User: What surface of the target does this 88-residue minibinder cover? The target is a cyclic-phosphate processing Receiver domain-containing protein from unclassified Acidobacteriota.

Target: MKLWLDDLRPAPDGWTWARDQAQFRRLAHDHIHELEEVAFDFYLEHGDSLECCDHLFRLCRRARRSFPRWSTHSSSDRGNRLLTERLTDLEARLATELAGKAGNEG

Starting binder: QSFEELVEGLDDEEKEDLFDLLFRRIKKILRKIQRTGKFTDEDFKTLKSLLKIMRKYFPDDNKEHYELVKITNPDEFWRKLKELMLER

Predicted structure:
């Protein structure tokens, strides 16, 4: 599943549309093992999407899976910068945690 | 105390909050236009004013958006703003 988070722009063909933070959390939770790619807007109708990034990290950690492919599509240079910084950090931290667990089993 | 003096007194975090407020205001107007199907003269004036404020205080961000301030034809302005914010 490819998940598109945006309150204003519809999802492209082949993507599932999450219009707000609650829809994103539900869809990511229910489909965590089928989640291939996530695309993030930054400014949502209420608040921003940074908590959704953190939630996705926690779902991946609990499911013991790697972070999905991700992209950003904010119209704001600031929005894309903040998302990229957060997602890059979360992806690296998850990879480190998963690598540590794999080593412990060996 | 003028608006300029108030903005100059803000620290970096407060300036980032101001940017977010201005950008959220633009998005709120876009949501209204999408809901109503109407781009009014008031929308044009307000959006242009918001972009002018953002250009003055945040000149290094979103430079492509600030070029729209030069556009005097409302229909051309809307077409380009829509391209930047709703189609990309």
């Amino acid at each position: 599943m490819k998940l598109w988070l945006d309150d204003l722009r519809p999802a492209p063909d082949g993507w599932t549309w999450a219009r707000d933070q609650a829809q994103f959390r539900r869809l990511a939770h229910d489909h965590i093992h089928e989640l291939e790619e996530v695309a993030f807007d930054f400014y949502l109708e209420h608040g921003d999407s940074l908590e959704c990034c953190d939630h996705l990290f926690r779902l991946c950690r609990r499911a013991r899976r790697s972070f999905p492919r991700w992209s950003t599509h904010s119209s704001s240079d600031r929005g894309n910068r903040l998302l990229t910084e957060r997602l890059t950090d979360l992806e690296a931290r998850l990879a480190t945690e998963l690598a540590g667990k794999a080593g412990n089993e060996g | 105390q003028s608006f300029e003096e108030l903005v100059e007194g803000l620290d970096d975090e407060e300036k980032e909050d101001l940017f977010d407020l201005l950008f959220r205001r633009i998005k709120k107007i876009l949501r209204k236009i999408q809901r109503t199907g109407k781009f009014t003269d008031e929308d044009f004036k307000t959006l242009k004013s918001l972009l002018k404020i953002m250009r003055k205080y945040f000149p290094d961000d979103n430079k492509e958006h600030y070029e729209l301030v030069k556009i005097t034809n409302p229909d051309e302005f809307w077409r380009k703003l829509k391209e930047l914010m709703l189609e990309r």

Reply: Mostly loops, around target D7 to P10, D41 to E45, S75 and S76, plus helical D77 and R78. The binder meets them with helices 2 and 5 and a loop. All structures and binding effects here, however plausible, are computed rather than measured. Each variant is built on the reference, the best design so far.

User: Binder F19 rests on target R78, F23 on target Y43, S75 and S76, and K27 forms salt bridges with target D7 and D41. Does binding go down after F19L+F23R+K27L?

Reply: Yes, predicted binding drops steeply. No reliable bound arrangement emerges. Losing two rings and a charge pairing could explain it, but no mutation can be singled out.

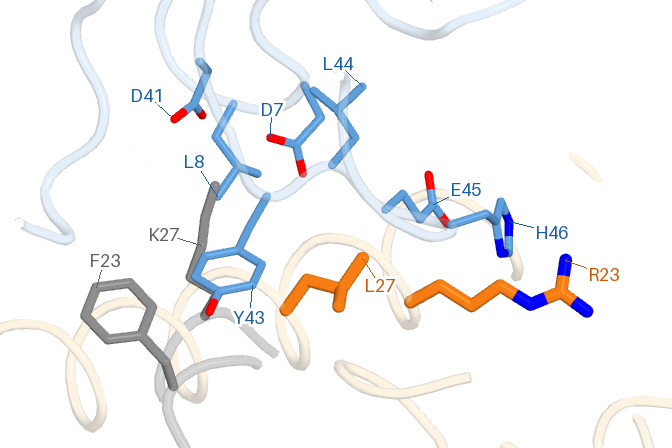
Binder K27L and F23R near target D7, D41 and Y43, with old side chains gray, new ones orange and target residues blue. In every panel, a dashed line is a polar contact in that particular model; the text follows the consensus of the predictions, so the two can differ.

User: Binder L86 lies against target L8. Would skipping L86Q mean missing a better binder?

Reply: No, predicted binding declines sharply. Glutamine only grazes target L8 and R9, suggesting that a polar amide is a poor substitute for leucine's hydrophobic contact.

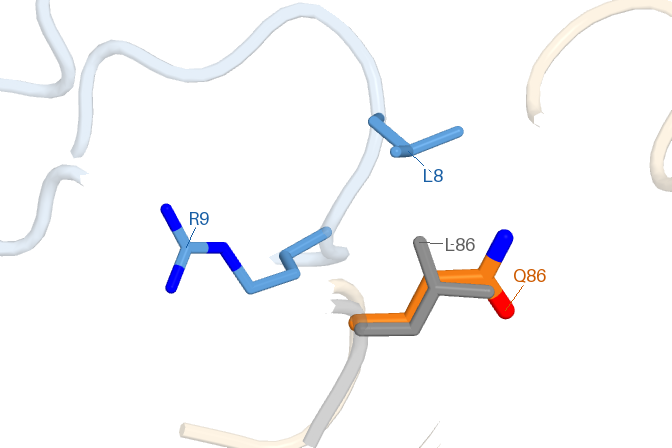
Binder L86Q beside target L8 and R9.

User: Binder F19 touches target R78, R31 pairs with target D7, and R88 makes a backbone hydrogen bond to target R9. How does F19W+R31A+R88D rank?

Reply: Far below the reference in predicted binding. The binder's placement becomes uncertain, so the larger ring, lost salt bridge and reversed charge all remain suspects.

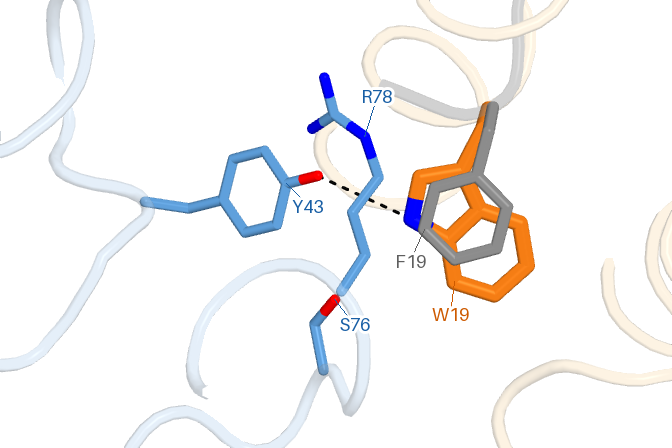
Binder F19W beside target Y43, S76 and R78.

User: Binder F23 sits on target Y43, while binder R31 and D61 pair with target D7 and R81 respectively. Does F23K+R31K+D61L compromise binding?

Reply: Yes, severely, as modelled. There is no dependable complex to inspect. Both variants placing a charge at binder position 23 fare badly, hinting that it prefers a nonpolar group, though neither isolates it.

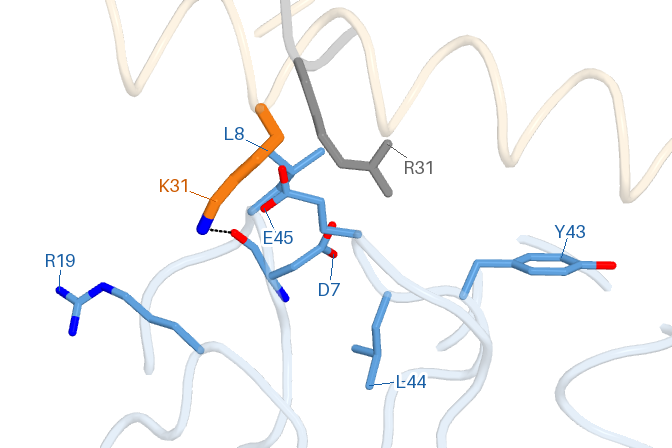
Binder R31K near target D7, L8, L44 and E45.

User: Binder K27 bridges target D7 and D41, L86 contacts target L8, and E87 brushes target R9. Does binding fall with K27R+L86V+E87N?

Reply: Yes, it is predicted to fall a long way. Valine still meets target L8, and asparagine still brushes R9. Arginine keeps both salt bridges but approaches the positive target R9, so repulsion is one possible cause.

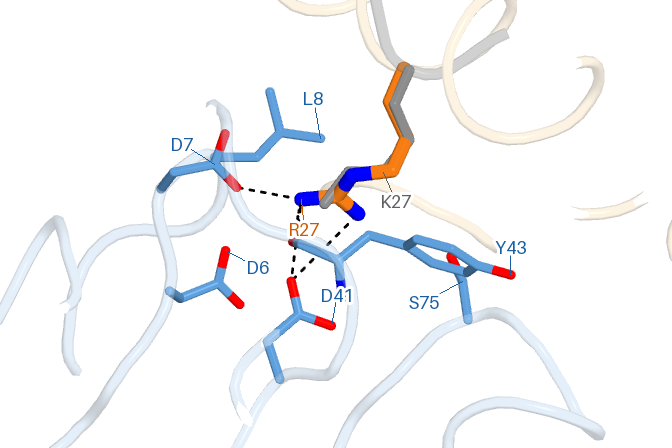
Binder K27R among target D7, L8, D41 and Y43.

User: Binder L84, in helix 5, hydrogen-bonds through its backbone to target S75. Would dropping L84F lose an improvement?

Reply: No, expected binding is weaker. The backbone bond survives, and the contacts don't explain the decline.

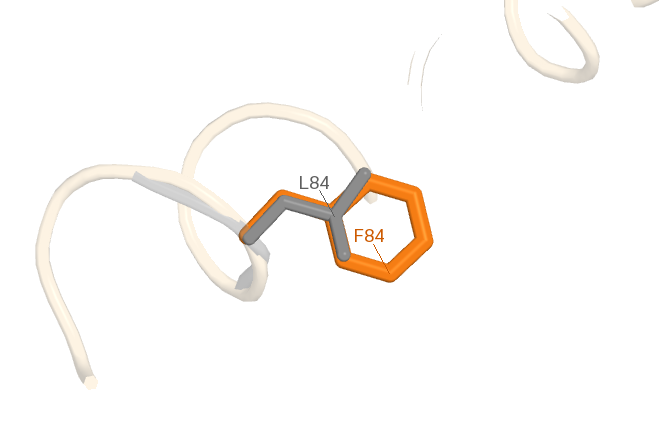
Binder L84F, with no target residue close enough to draw.

User: Binder F23 covers target Y43, S75 and S76, D61 pairs with target R81, and L86 meets target L8. Where does F23I+D61E+L86M rank?

Reply: About level with the reference in the predictions, so the starting design stays. Isoleucine still reaches target Y43 and S76, glutamate keeps the salt bridge and bonds to target R78's backbone, and methionine meets target L8. Preserving each side chain's character probably preserves the fit.

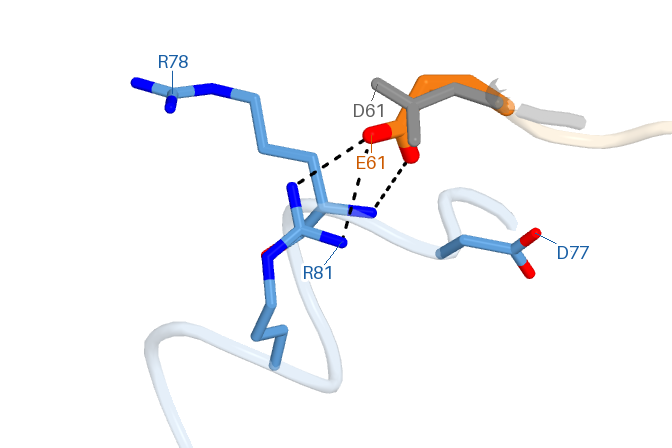
Binder D61E near target D77, R78 and R81.

User: Binder E16 pairs with target R78, which binder F19 also touches, and L86 contacts target L8. Does E16P+F19L+L86N hurt binding?

Reply: Yes, the predicted loss is large. Proline and leucine still touch target R78, but the salt bridge is gone, and asparagine contacts target R9 instead of L8. That echoes L86Q, although proline might also disturb helix 2.

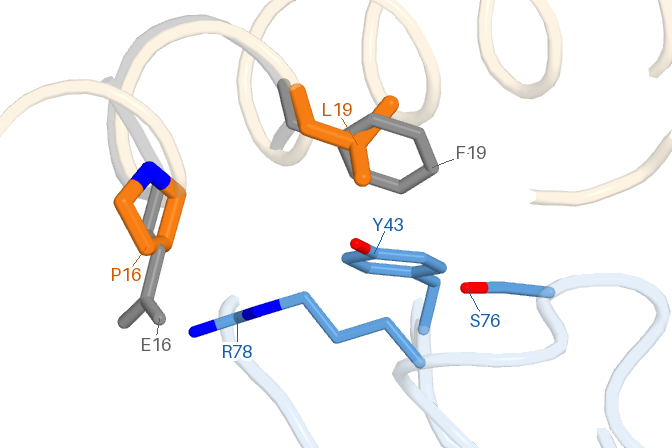
Binder F19L and E16P near target Y43, S76 and R78.

User: Binder M85 leans on target S75 and makes a backbone hydrogen bond to it. Does binding go down with M85S?

Reply: Yes, computed binding goes down. Serine scarcely reaches target S75 or R9, and binder K27 loses its salt bridge to target D7. Methionine's bulk may help seat helix 5.

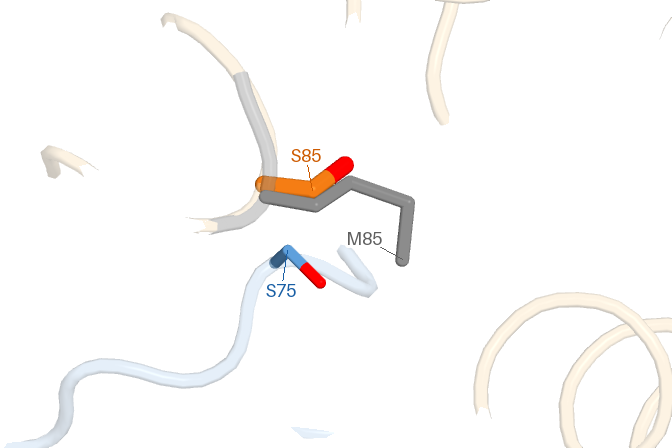
Binder M85S beside target S75.

User: Binder H65, in helix 4, only grazes target S75. Would leaving out H65V mean missing a better binder?

Reply: Yes, keep it: it is predicted to bind better and becomes the reference. Valine makes no lasting target contact. However, binder D61 trades its salt bridge with target R81 for hydrogen bonds to the backbone of target D77 and R78, while binder N62 loses some packing. The benefit is probably indirect, through a resettled loop.

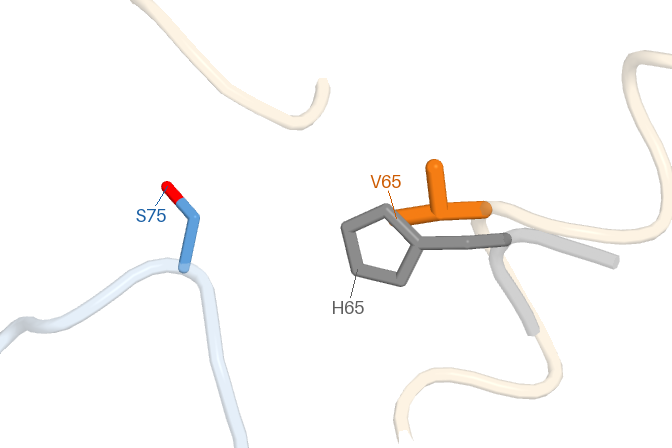
Binder H65V near target S75.

User: Binder L6, in helix 1, has no consistent target contact. How does L6E rank against the reference, now carrying H65V?

Reply: Below it in predicted binding. Glutamate doesn't engage the target either, and binder R24 even gains a bond to target L44's backbone, so the contacts offer no explanation. A charge here might unsettle the binder's own fold.

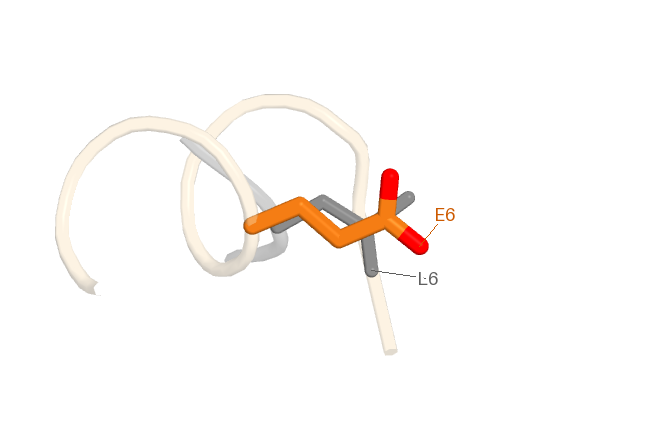
Binder L6E, with no target residue near enough to show.

User: Binder L86 still rests on target L8. Does L86V alone compromise binding?

Reply: No, predicted binding roughly matches the reference, which stays unchanged. Valine keeps that contact and binder L30 joins it, while binder Q34 and M85 each lose a hydrogen bond. A smaller hydrophobic group seems sufficient, pointing toward K27R or E87N in the earlier combination.

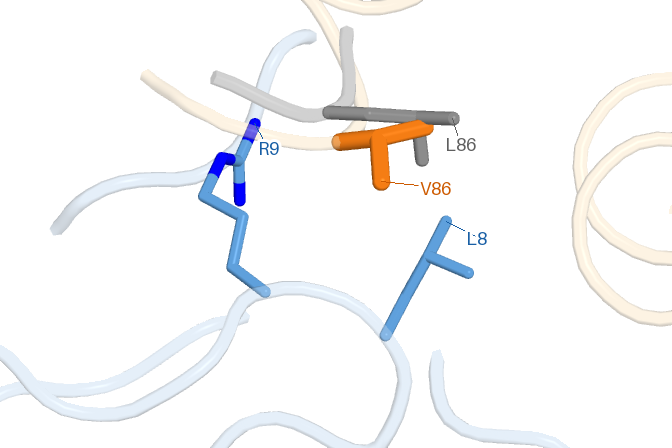
Binder L86V beside target L8 and R9.

User: Binder R31 pairs with target D7, touches target L8 and E45, and bonds to target L44's backbone. Does binding drop after R31P?

Reply: Yes, modelled binding drops heavily. Of those contacts, only target L8 remains. Proline removes the charge and lacks the amide hydrogen a helix uses, so it may also distort helix 2.

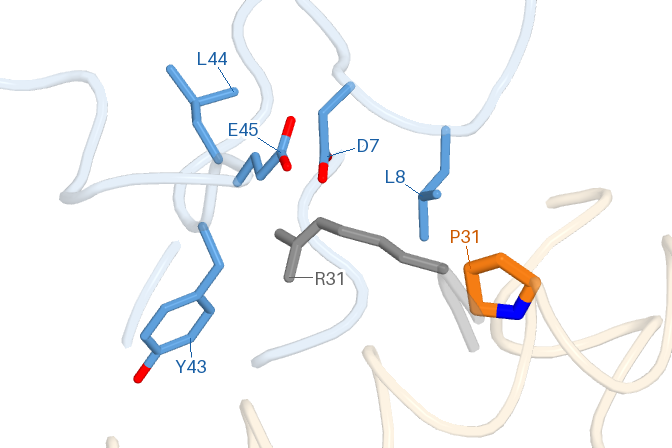
Binder R31P near target D7, L8, L44 and E45.

User: Binder D61 bonds to the backbone of target D77 and R78, despite D77's like charge. Would discarding D61Y cost a better binder?

Reply: No, predicted binding is much weaker. Tyrosine merely skims target S75, S76 and D77, and binder N62 loses a backbone bond to D77. A compact carboxylate that accepts hydrogen bonds apparently matters more than relieving the repulsion.

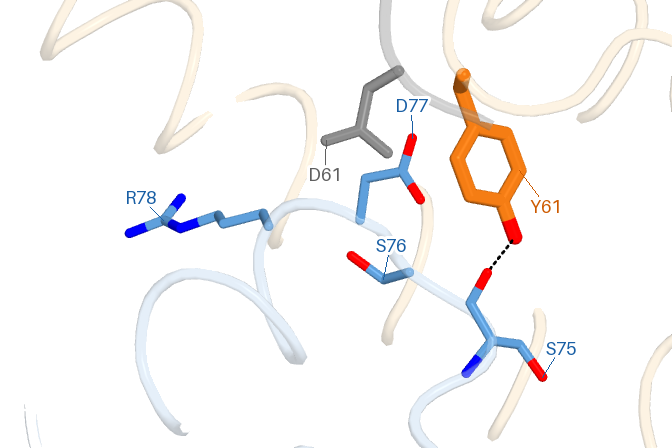
Binder D61Y near target S75, S76, D77 and R78.

User: Binder D20 hydrogen-bonds to target Y43 and forms a salt bridge with target R78. Where does D20M rank?

Reply: Far below the reference, by prediction. Methionine touches target Y43 but makes neither polar link, and binder R24 and R31 each lose a bond to the target backbone. Aspartate probably anchors helix 2 by holding both partners at once.

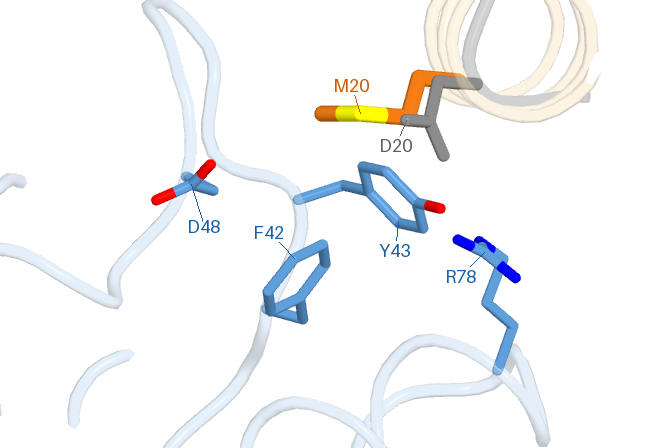
Binder D20M near target Y43 and R78.

User: Binder K27 pairs with target D7 and D41, M85 lies on target S75, and R88's backbone bonds to target R9. Does K27R+M85K+R88Y compromise binding?

Reply: Yes, the computed loss is large. No trustworthy placement is found. Both variants containing K27R do poorly, but replacing binder M85 has also hurt on its own, so the cause is unresolved.

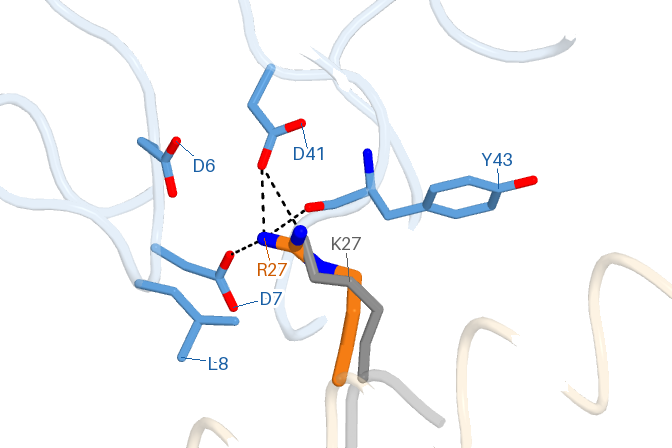
Binder K27R near target D6, D7, D41 and Y43.

User: Binder E16 pairs with target R78, R24 touches target Y43 and bonds to target G47's backbone, and L86 meets target L8. Does binding go down with E16D+R24N+L86V?

Reply: No, predicted binding goes up, and this becomes the reference. Aspartate keeps the salt bridge, asparagine keeps target Y43 but releases G47, and valine joins binder L30 on target L8. Binder R31 and Q34 lose some contacts. Since L86V alone is neutral, the shorter helix 2 side chains may be responsible, but neither is isolated and the contacts give no clear reason.

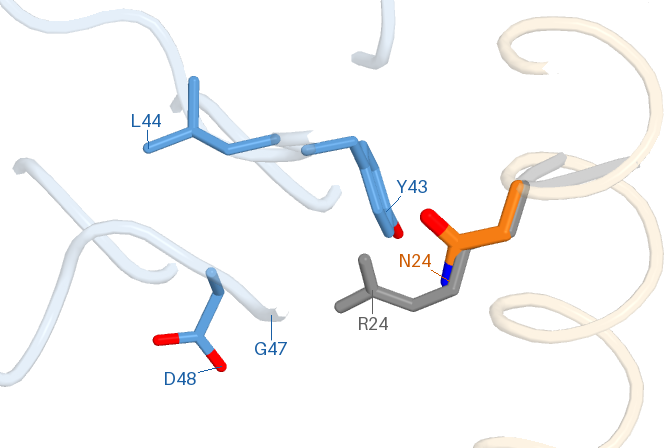
Binder R24N near target Y43, L44, G47 and D48.

User: In this reference, binder M85 simply rests against target S75. Would passing over M85N mean missing an improvement?

Reply: No, expected binding declines greatly. Asparagine hydrogen-bonds to target S75 and, through its backbone, to target R9. Elsewhere contacts shuffle: binder K27 regains a salt bridge with target D7, but it and binder R31 lose their bonds to target Y43's backbone. As with serine, a small polar group seems unable to replace methionine's packing.

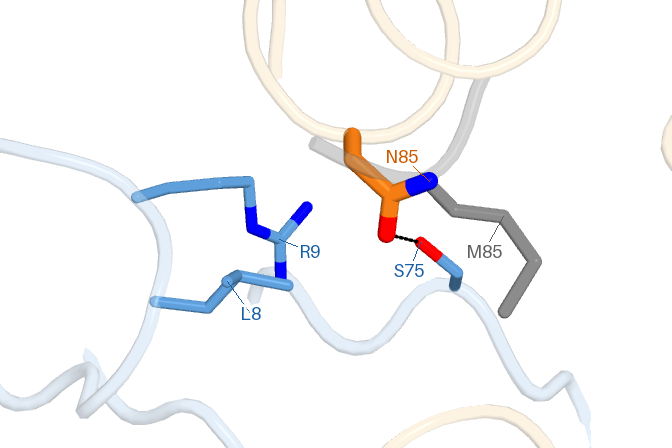
Binder M85N beside target L8, R9 and S75.

User: Which design is best overall?

Reply: The one carrying E16D+R24N+H65V+L86V. It is predicted to bind better than the start, with a confidently modelled interface.

Final binder: QSFEELVEGLDDEEKDDLFDLLFNRIKKILRKIQRTGKFTDEDFKTLKSLLKIMRKYFPDDNKEVYELVKITNPDEFWRKLKELMVER

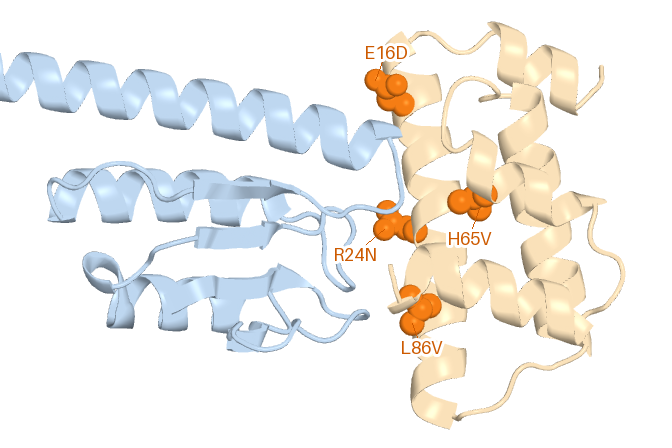
The final complex, with the target pale blue, the binder pale orange and side chains that differ from the start as orange spheres.

User: What does this target want from a binder?

Reply: The predictions favor a helix that matches its charges and covers target Y43. That means acids at binder positions 16 and 20 for target R78, with D20 also bonding to Y43, and binder K27 and R31 facing target D41 and D7. Binder position 23 appears to suit phenylalanine or isoleucine, and asparagine suffices at 24. Among these, only 20 and 31 are tested singly.

They also favor a hydrophobic side chain at binder 86 against target L8, methionine at 85 against target S75, and leucine over phenylalanine at 84. The binder's loop does best with an acid at 61 for the backbone of target D77 and R78, and valine nearby at 65.

On the binder, the predictions argue against polar replacements at 85 and 86, proline at 31, losing the acid at 20 or 61, and glutamate at 6. More tentatively, they discourage a positive charge at 23 and replacing K27.